# Mutating a nanobody against cgR_1859

The target is the UPF0102 protein cgR_1859 from Corynebacterium glutamicum: MKTQKQYLGAFGEDVALQQYLDDQATLLDRNVRYSCGELDLIVRLASGVVVFVEVKTRRGSAFDSAAAVNNQKMLRMRRAAALWLEGKPYTPIRFDVVAIVLDPHTGRPGITVYEDVEHGAR

The starting nanobody, numbered sequentially along its chain: EVQLVESGGGLVQTGGSLRLSCTASGSTSSIFIMGWYRQVPGTQYELVAGITRFGSTDYEDSVKGRFTISRDNAKNTLYLQMNSLKPEDTGMYYCAGLSIRGTGQSWGQGTQVTVSS

Modelled complex:
């Protein structure tokens, strides 16, 4: 049985996925879990780049500075990505964070995409 | 563009059930989130339940466990199963469709739900 956080997270992941699909990406995998880490979404952009996406979802109306991915989470994502990539042909990769803020009254999603967070922290 | 038509409202006693339906027509591929909203006169609209095209749901706290949202993509129809109804659930219920990128929102005309003591 899913908790409230699990339901909210799944709703936010669907929103994030559609954002990439609207930009002509394709879904490769989702909710990939290893003992060393997890990947929320894996998509291929129209450019051919494979993107590993962390989705953060909350309900509120205020700016959420907690959307950043800390170093420990980034390490776990890299480890999981390495496992997912095993045995696959070489492909360019990128790590993104997508922050979803749901309006507490209307449920309307606000979407912020932080692209290439491994290399573009600045 | 997108037209939404609600049905299934009515008068029911406390503890009763109703099933609301909303049929979408037109450019429905632009709709990612469909939802049910309600308004008690003199209040603002509040989300009751929403569902994405992929099936993930979001519920207002006061209806969790009592209401179930679902959609039939083949029929372009959204449903709200309302069980264990309370007088507080009385209001006009609206079906709405949202896209991700636009500010566009499509709304139905509403269906009245009245729960008597």
């Amino acid at each position: 049985m899913k908790t409230q956080k699990q339901y909210l997270g799944a709703f936010g992941e669907d929103v994030a996925l559609q954002q990439y699909l609207d930009d002509q990406a394709t879904l490769l995998d989702r909710n990939v879990r290893y003992s060393c880490g997890e990947l929320d979404l894996i998509v291929r952009l129209a450019s051919g780049v494979v993107v590993f996406v962390e989705v953060k979802t909350r309900r509120g109306s205020a700016f959420d500075s907690a959307a950043a991915v800390n170093n420990q989470k980034m390490l776990r994502m890299r480890r999981a990505a390495a496992l997912w990539l095993e045995g696959k042909p070489y492909t360019p990769i990128r790590f993104d964070v997508v922050a979803i803020v749901l309006d507490p009254h209307t449920g309307r999603p606000g979407i912020t995409v932080y692209e290439d967070v491994e290399h573009g922290a600045r | 563009e997108v037209q939404l038509v609600e049905s299934g409202g009515g008068l029911v006693q406390t503890g009763g059930s109703l099933r609301l339906s909303c049929t979408a027509s037109g450019s429905t591929s632009s709709i990612f989130i469909m939802g049910w909203y309600r308004q008690v006169p003199g209040t603002q609209y509040e989300l009751v339940a929403g569902i994405t095209r992929f099936g993930s749901t979001d519920y207002e706290d006061s209806v969790k466990g009592r209401f179930t949202i679902s959609r039939d993509n083949a029929k372009n129809t959204l449903y709200l199963q309302m069980n264990s109804l309370k007088p507080e659930d009385t209001g006009m219920y609206y079906c709405a469709g949202l896209s991700i990128r636009g500010t566009g929102q499509s709304w139905g005309q509403g269906t009245q739900v009245t729960v008597s003591s």

All structures and binding outcomes here are computed predictions, not experimental measurements.

## Step 1

Computed against the starting design, p.Thr52His, p.Ser99Trp and p.Arg101Lys are strongly negative for binding. The variant has no reliable placement, so its contacts cannot be read. Originally, Thr52 in CDR2 hydrogen-bonds to target Asp14, Arg101 in CDR3 forms a salt bridge with target Asp23, and Ser99 only grazes the target.

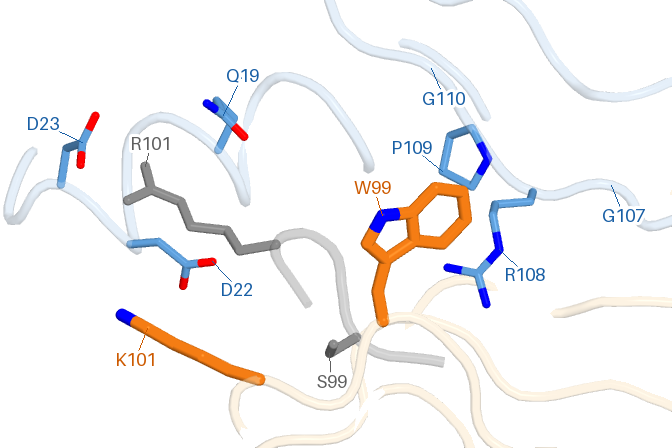
p.Ser99Trp and p.Arg101Lys, overlaid on the earlier pose near target Asp22, Asp23 and Arg108, with old side chains gray, new ones orange and target residues blue. These views use one predicted model apiece and draw its polar contacts as dashes; some don't hold up in repeat predictions, and the text doesn't count them.

## Step 2

Together, p.Ile100Tyr and p.Arg101His make predicted binding much weaker. Tyr100 gives up target Val15 but reaches Gln19 and Ile111. His101, shorter than arginine and mostly uncharged, loses hold of the target's acidic Asp22 and Asp23, which may contribute.

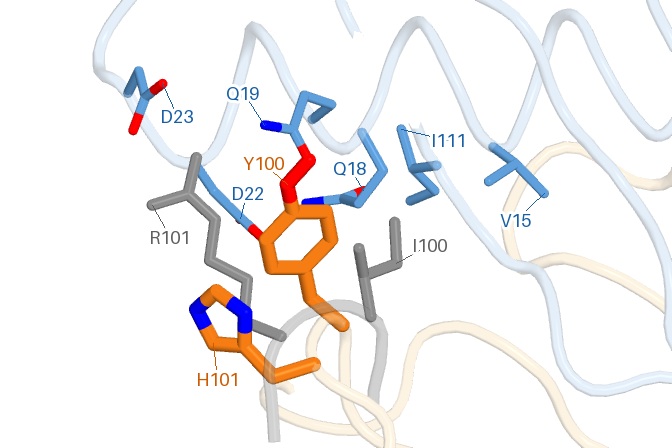
p.Ile100Tyr and p.Arg101His beside target Val15, Gln19, Asp22 and Asp23.

## Step 3

For p.Phe54Ile, p.Ser99Asp and p.Ile100Thr, the prediction is greatly weakened binding, with no trustworthy pose. The mutations remove an aromatic ring from target Asp14 and Leu17 and bring a hydroxyl to the spot beside target Val15, but their effects cannot be separated.

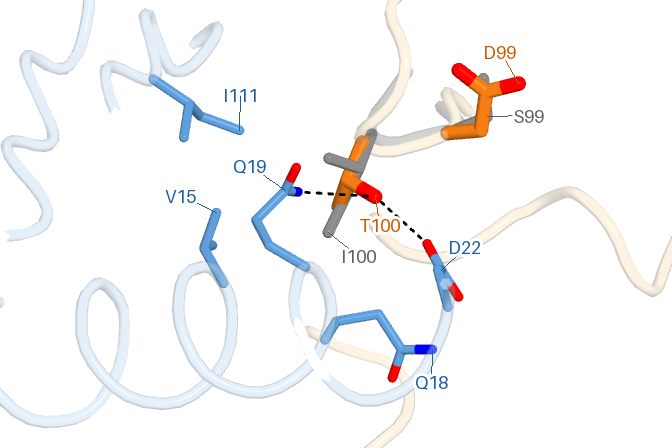
p.Ile100Thr and p.Ser99Asp near target Val15 and Gln18.

## Step 4

With p.Arg53Lys and p.Ile100Ala, the computed verdict is a gain, and both carry forward. The contacts hardly explain it. Lys53 loses the hydrogen bond to target Gln18, Ala100 loses target Val15, and binder Arg101 releases target Asp22 and Asp23. The only addition is binder Phe54 reaching target Leu21.

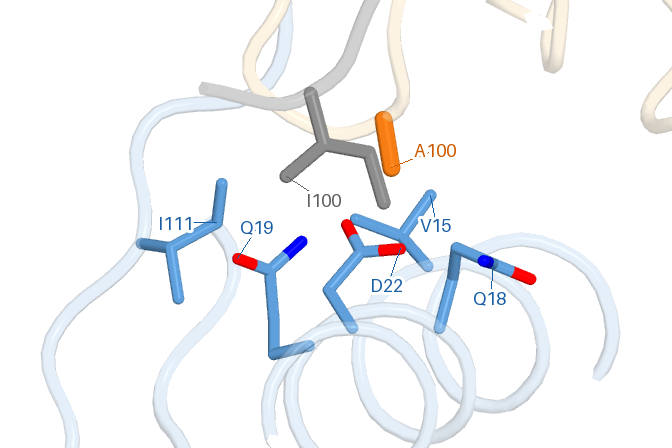
p.Ile100Ala facing target Val15 and Gln18.

## Step 5

When p.Asp58Ile, p.Ala100Leu and p.Gln105Asn are modeled, the complex is stabilized relative to the best design so far, and all three are kept. Leu100 spans target Val15, Gln18 and Ile111, a partly greasy patch that plausibly suits leucine. Ile58 stays against target Phe11 but gives up the salt bridge to Arg59, while Asn105 preserves the hydrogen bond to target Arg108. Binder Lys53 and Arg101 also engage the target again.

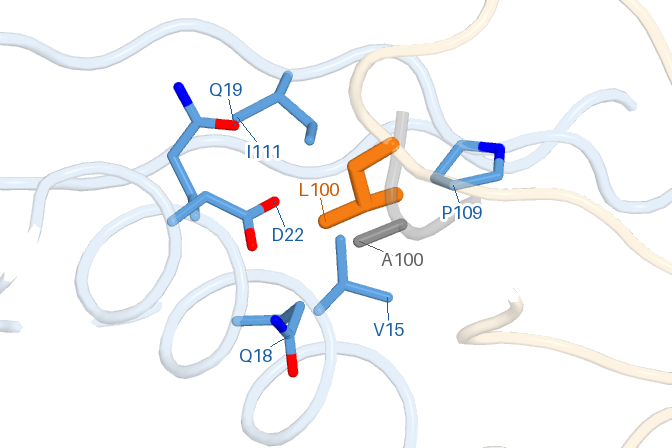
p.Ala100Leu among target Val15, Gln18 and Ile111.

## Step 6

With p.Ser56Arg and p.Thr57Asn, predicted binding suffers. Little Ser56 sits against target Ala10 and Phe11 and hydrogen-bonds to Asp14 through both backbone and side chain. Arginine trades the Asp14 bonds and Phe11 contact for a salt bridge to target Glu13, and approaches the like charge of target Arg30, probably a poor exchange. Binder position 57 remains peripheral.

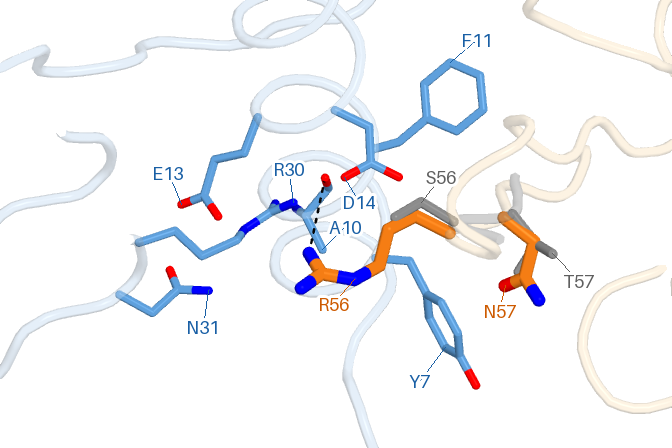
p.Ser56Arg and p.Thr57Asn near target Glu13, Asp14 and Arg30.

## Step 7

Computed against the best design so far, p.Ile58Asp and p.Leu100Ile are negative for binding. Asp58 recovers its salt bridge with target Arg59, and Ile100 touches the same residues as leucine, so the contacts leave the loss unexplained. Perhaps a charge beside target Phe11 costs more than the bridge repays, or leucine's shape fits better.

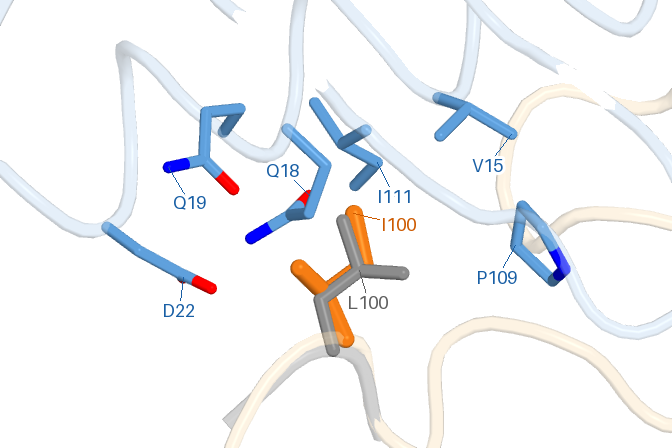
p.Leu100Ile against target Val15, Gln18 and Ile111.

## Step 8

The combination of p.Phe32Tyr, p.Ile33Leu and p.Ile58Val makes predicted binding weaker. In CDR1, Tyr32 exchanges target Asp14 for Pro109, while Leu33 loses Pro109. Val58 still meets target Phe11, but binder Asn105 drops its hydrogen bond to target Arg108. Even conservative swaps seem to disturb the fit.

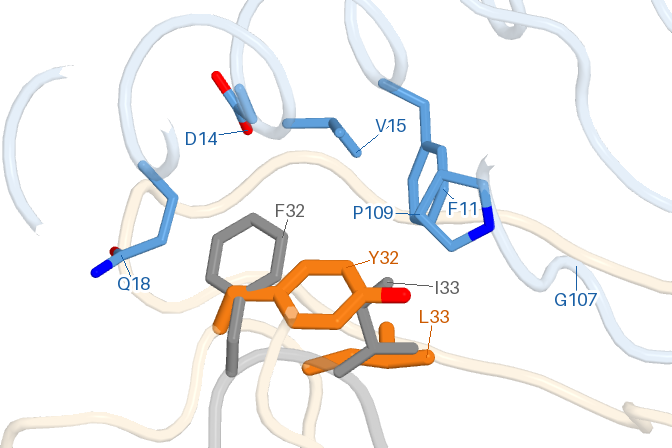
p.Phe32Tyr and p.Ile33Leu near target Phe11, Asp14 and Pro109.

## Step 9

For p.Thr57Ser and p.Gly104Lys, the prediction is improved binding, and both join the best design so far. Neither position does more than brush the target, before or after, so the benefit may be indirect. Nearby, binder Tyr59 gains a backbone hydrogen bond to target Gln4 and leans on Tyr7. Binder Leu100 shifts from target Val15 to Gln19.

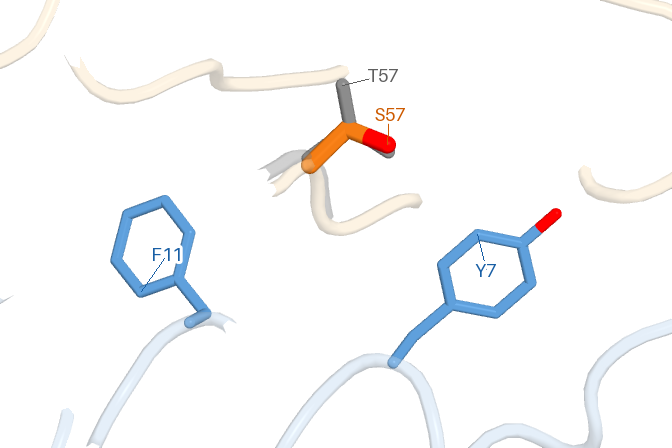
p.Thr57Ser near target Tyr7 and Phe11.

## Step 10

With p.Ile33Val and p.Tyr59Trp, the computed verdict is a loss. The shorter Val33 no longer reaches target Pro109. Trp59 keeps target Tyr7 but loses the backbone bond to Gln4, and binder Lys64 stops resting on both, suggesting that the larger ring unsettles this edge.

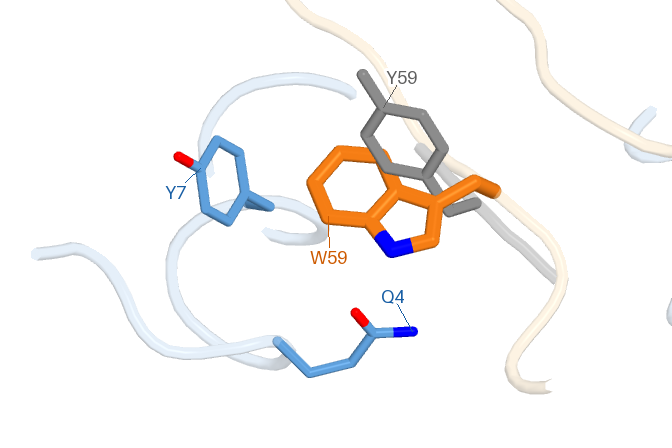
p.Tyr59Trp beside target Gln4 and Tyr7.

## Step 11

When p.Lys53Arg and p.Asn105Gln are modeled, the complex is about as stable as before, and neither is adopted. Gln105 bonds to target Arg108 just as asparagine does, while Arg53 only skims target Gln18. Small gains at binder Leu100 and Arg101 may offset that lost bond and another from binder Gly102.

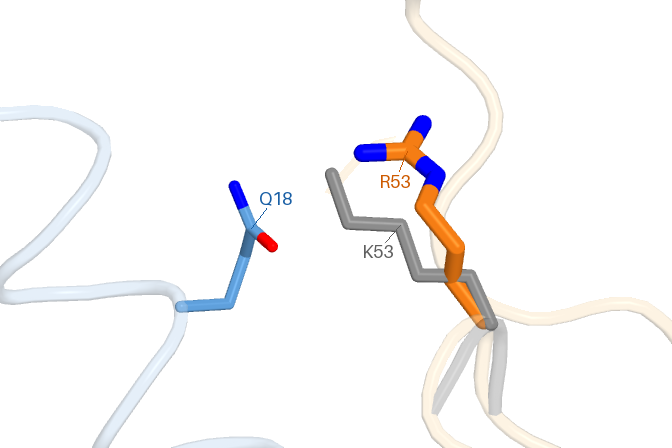
p.Lys53Arg next to target Gln18.

## Step 12

With p.Ile33Leu and p.Phe54Lys, predicted binding suffers badly. Leu33 keeps both target Phe11 and Pro109 this time, so suspicion falls on Lys54. It loses target Leu21 and puts a charged, flexible chain where a ring covered the target's leucines. Binder Lys53 and Arg101 also lose hydrogen bonds.

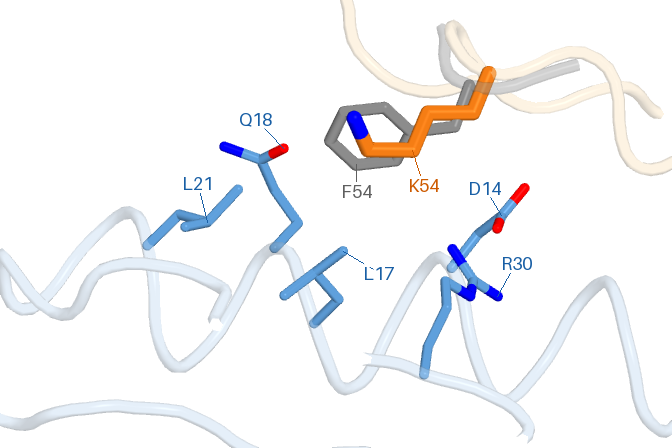
p.Phe54Lys near target Asp14, Leu17 and Leu21.

## Step 13

Computed against the best design so far, p.Phe54Asp and p.Ile58Tyr are strongly negative for binding, and no dependable pose emerges. Asp54 would put negative charge beside target Asp14 and the greasy Leu17. Tyrosine may also be too bulky where Ile58 nestles against target Leu8 and Phe11.

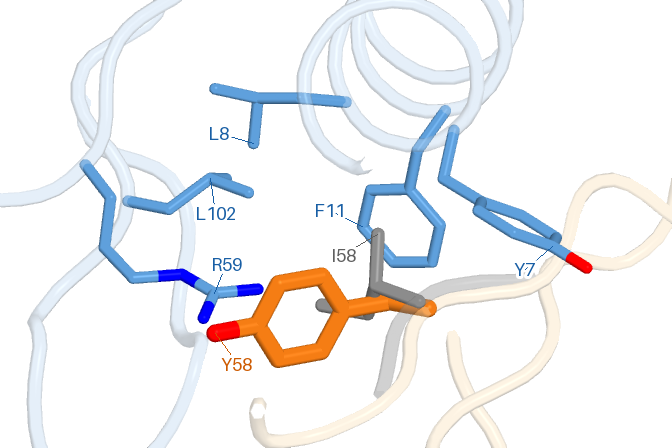
p.Ile58Tyr overlaid on the earlier pose near target Leu8 and Phe11.

## Step 14

Together, p.Ser56Leu, p.Leu98Tyr and p.Arg101Gln make predicted binding much weaker, leaving the placement uncertain. Leucine lacks the hydroxyl that Ser56 offers the target, and glutamine cannot replace Arg101's salt bridges to target Asp22 and Asp23. Tyr98 adds bulk where leucine lies against target Arg108. Any of these could matter.

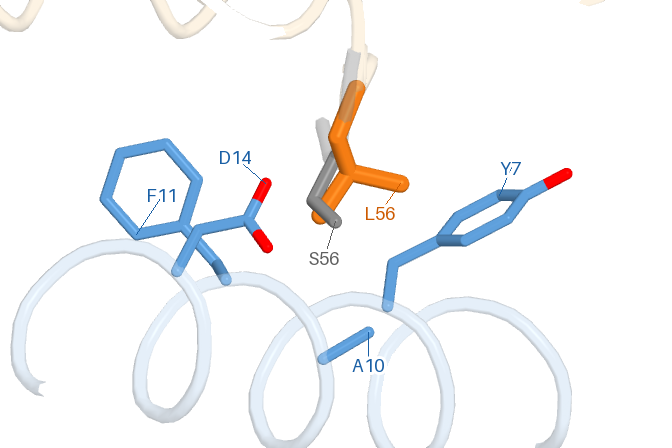
p.Ser56Leu near target Ala10, Phe11 and Asp14.

## Step 15

For p.Ile33Val and p.Leu100Asp, the prediction is greatly weakened binding. Val33 again loses target Pro109, and Asp100 makes no lasting contact where leucine met target Gln18, Gln19 and Ile111. A carboxylate probably fits poorly between the target's nonpolar Ile111 and acidic Asp22.

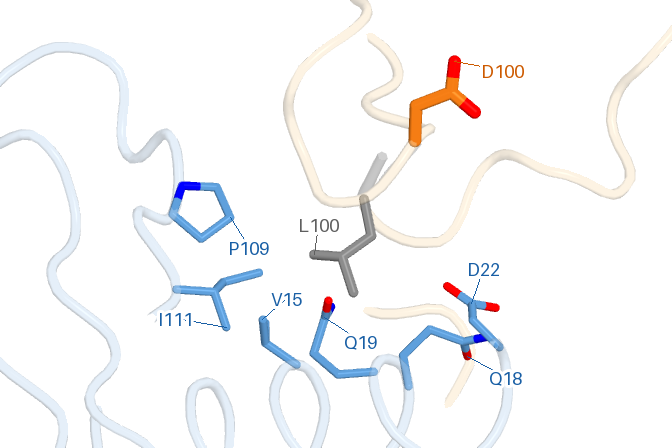
p.Leu100Asp near target Gln18, Asp22 and Ile111.

## Step 16

With p.Phe32Tyr, p.Ser57Ile and p.Leu100Tyr, the computed verdict is a loss. Tyr32 again loses target Asp14, and Ile57 stays marginal. Tyr100 leaves leucine's patch and merely grazes target Asp22, suggesting that the ring is awkward here.

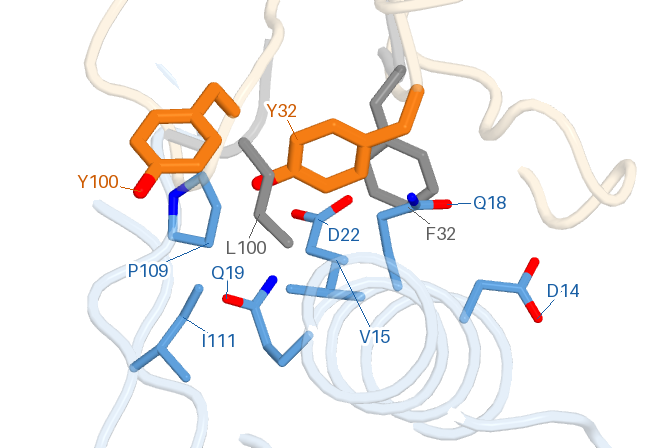
p.Leu100Tyr and p.Phe32Tyr near target Asp14, Gln18 and Asp22.

## What the predictions favor

The best design overall comes from step 9 and carries p.Arg53Lys, p.Thr57Ser, p.Asp58Ile, p.Ile100Leu, p.Gly104Lys and p.Gln105Asn. It is predicted to bind far better than the start, with a confidently modeled interface.

Its sequence is: EVQLVESGGGLVQTGGSLRLSCTASGSTSSIFIMGWYRQVPGTQYELVAGITKFGSSIYEDSVKGRFTISRDNAKNTLYLQMNSLKPEDTGMYYCAGLSLRGTKNSWGQGTQVTVSS

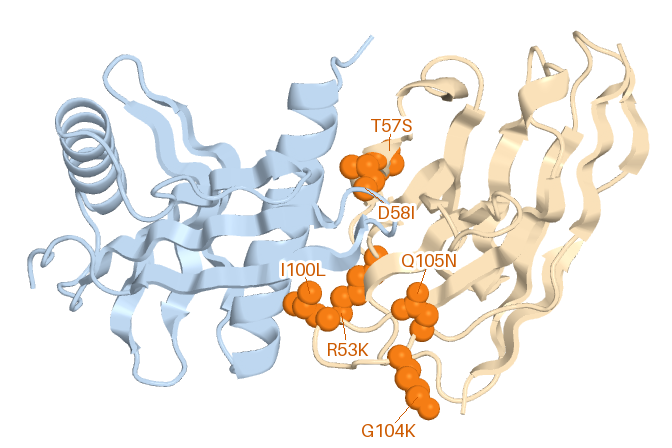
The final complex, with the target pale blue, the binder pale orange and the mutated side chains as orange spheres.

Because mutations came in groups, individual preferences remain inferences. The predictions favor nonpolar side chains along the target's helical face: binder Phe54 over Leu17 and Leu21, Phe32 over Val15, Ile33 between Phe11 and Pro109, Ile58 against Leu8 and Phe11, and Leu100 by Gln18 and Ile111.

Among polar contacts, they favor small hydroxyl residues at binder 52 and 56 for target Asp14, Arg101 for target Asp22 and Asp23, and an amide at 105 for target Arg108. Binder Tyr59 holds the edge at target Gln4 and Tyr7, while framework Tyr37, Glu46 and Leu47, never varied, grip the target's His105–Thr106 loop.

They argue against replacing binder Phe54 or Arg101, enlarging Ser56, or placing aspartate or tyrosine at 58 or 100, even when the swap offers a new salt bridge or hydrogen bond.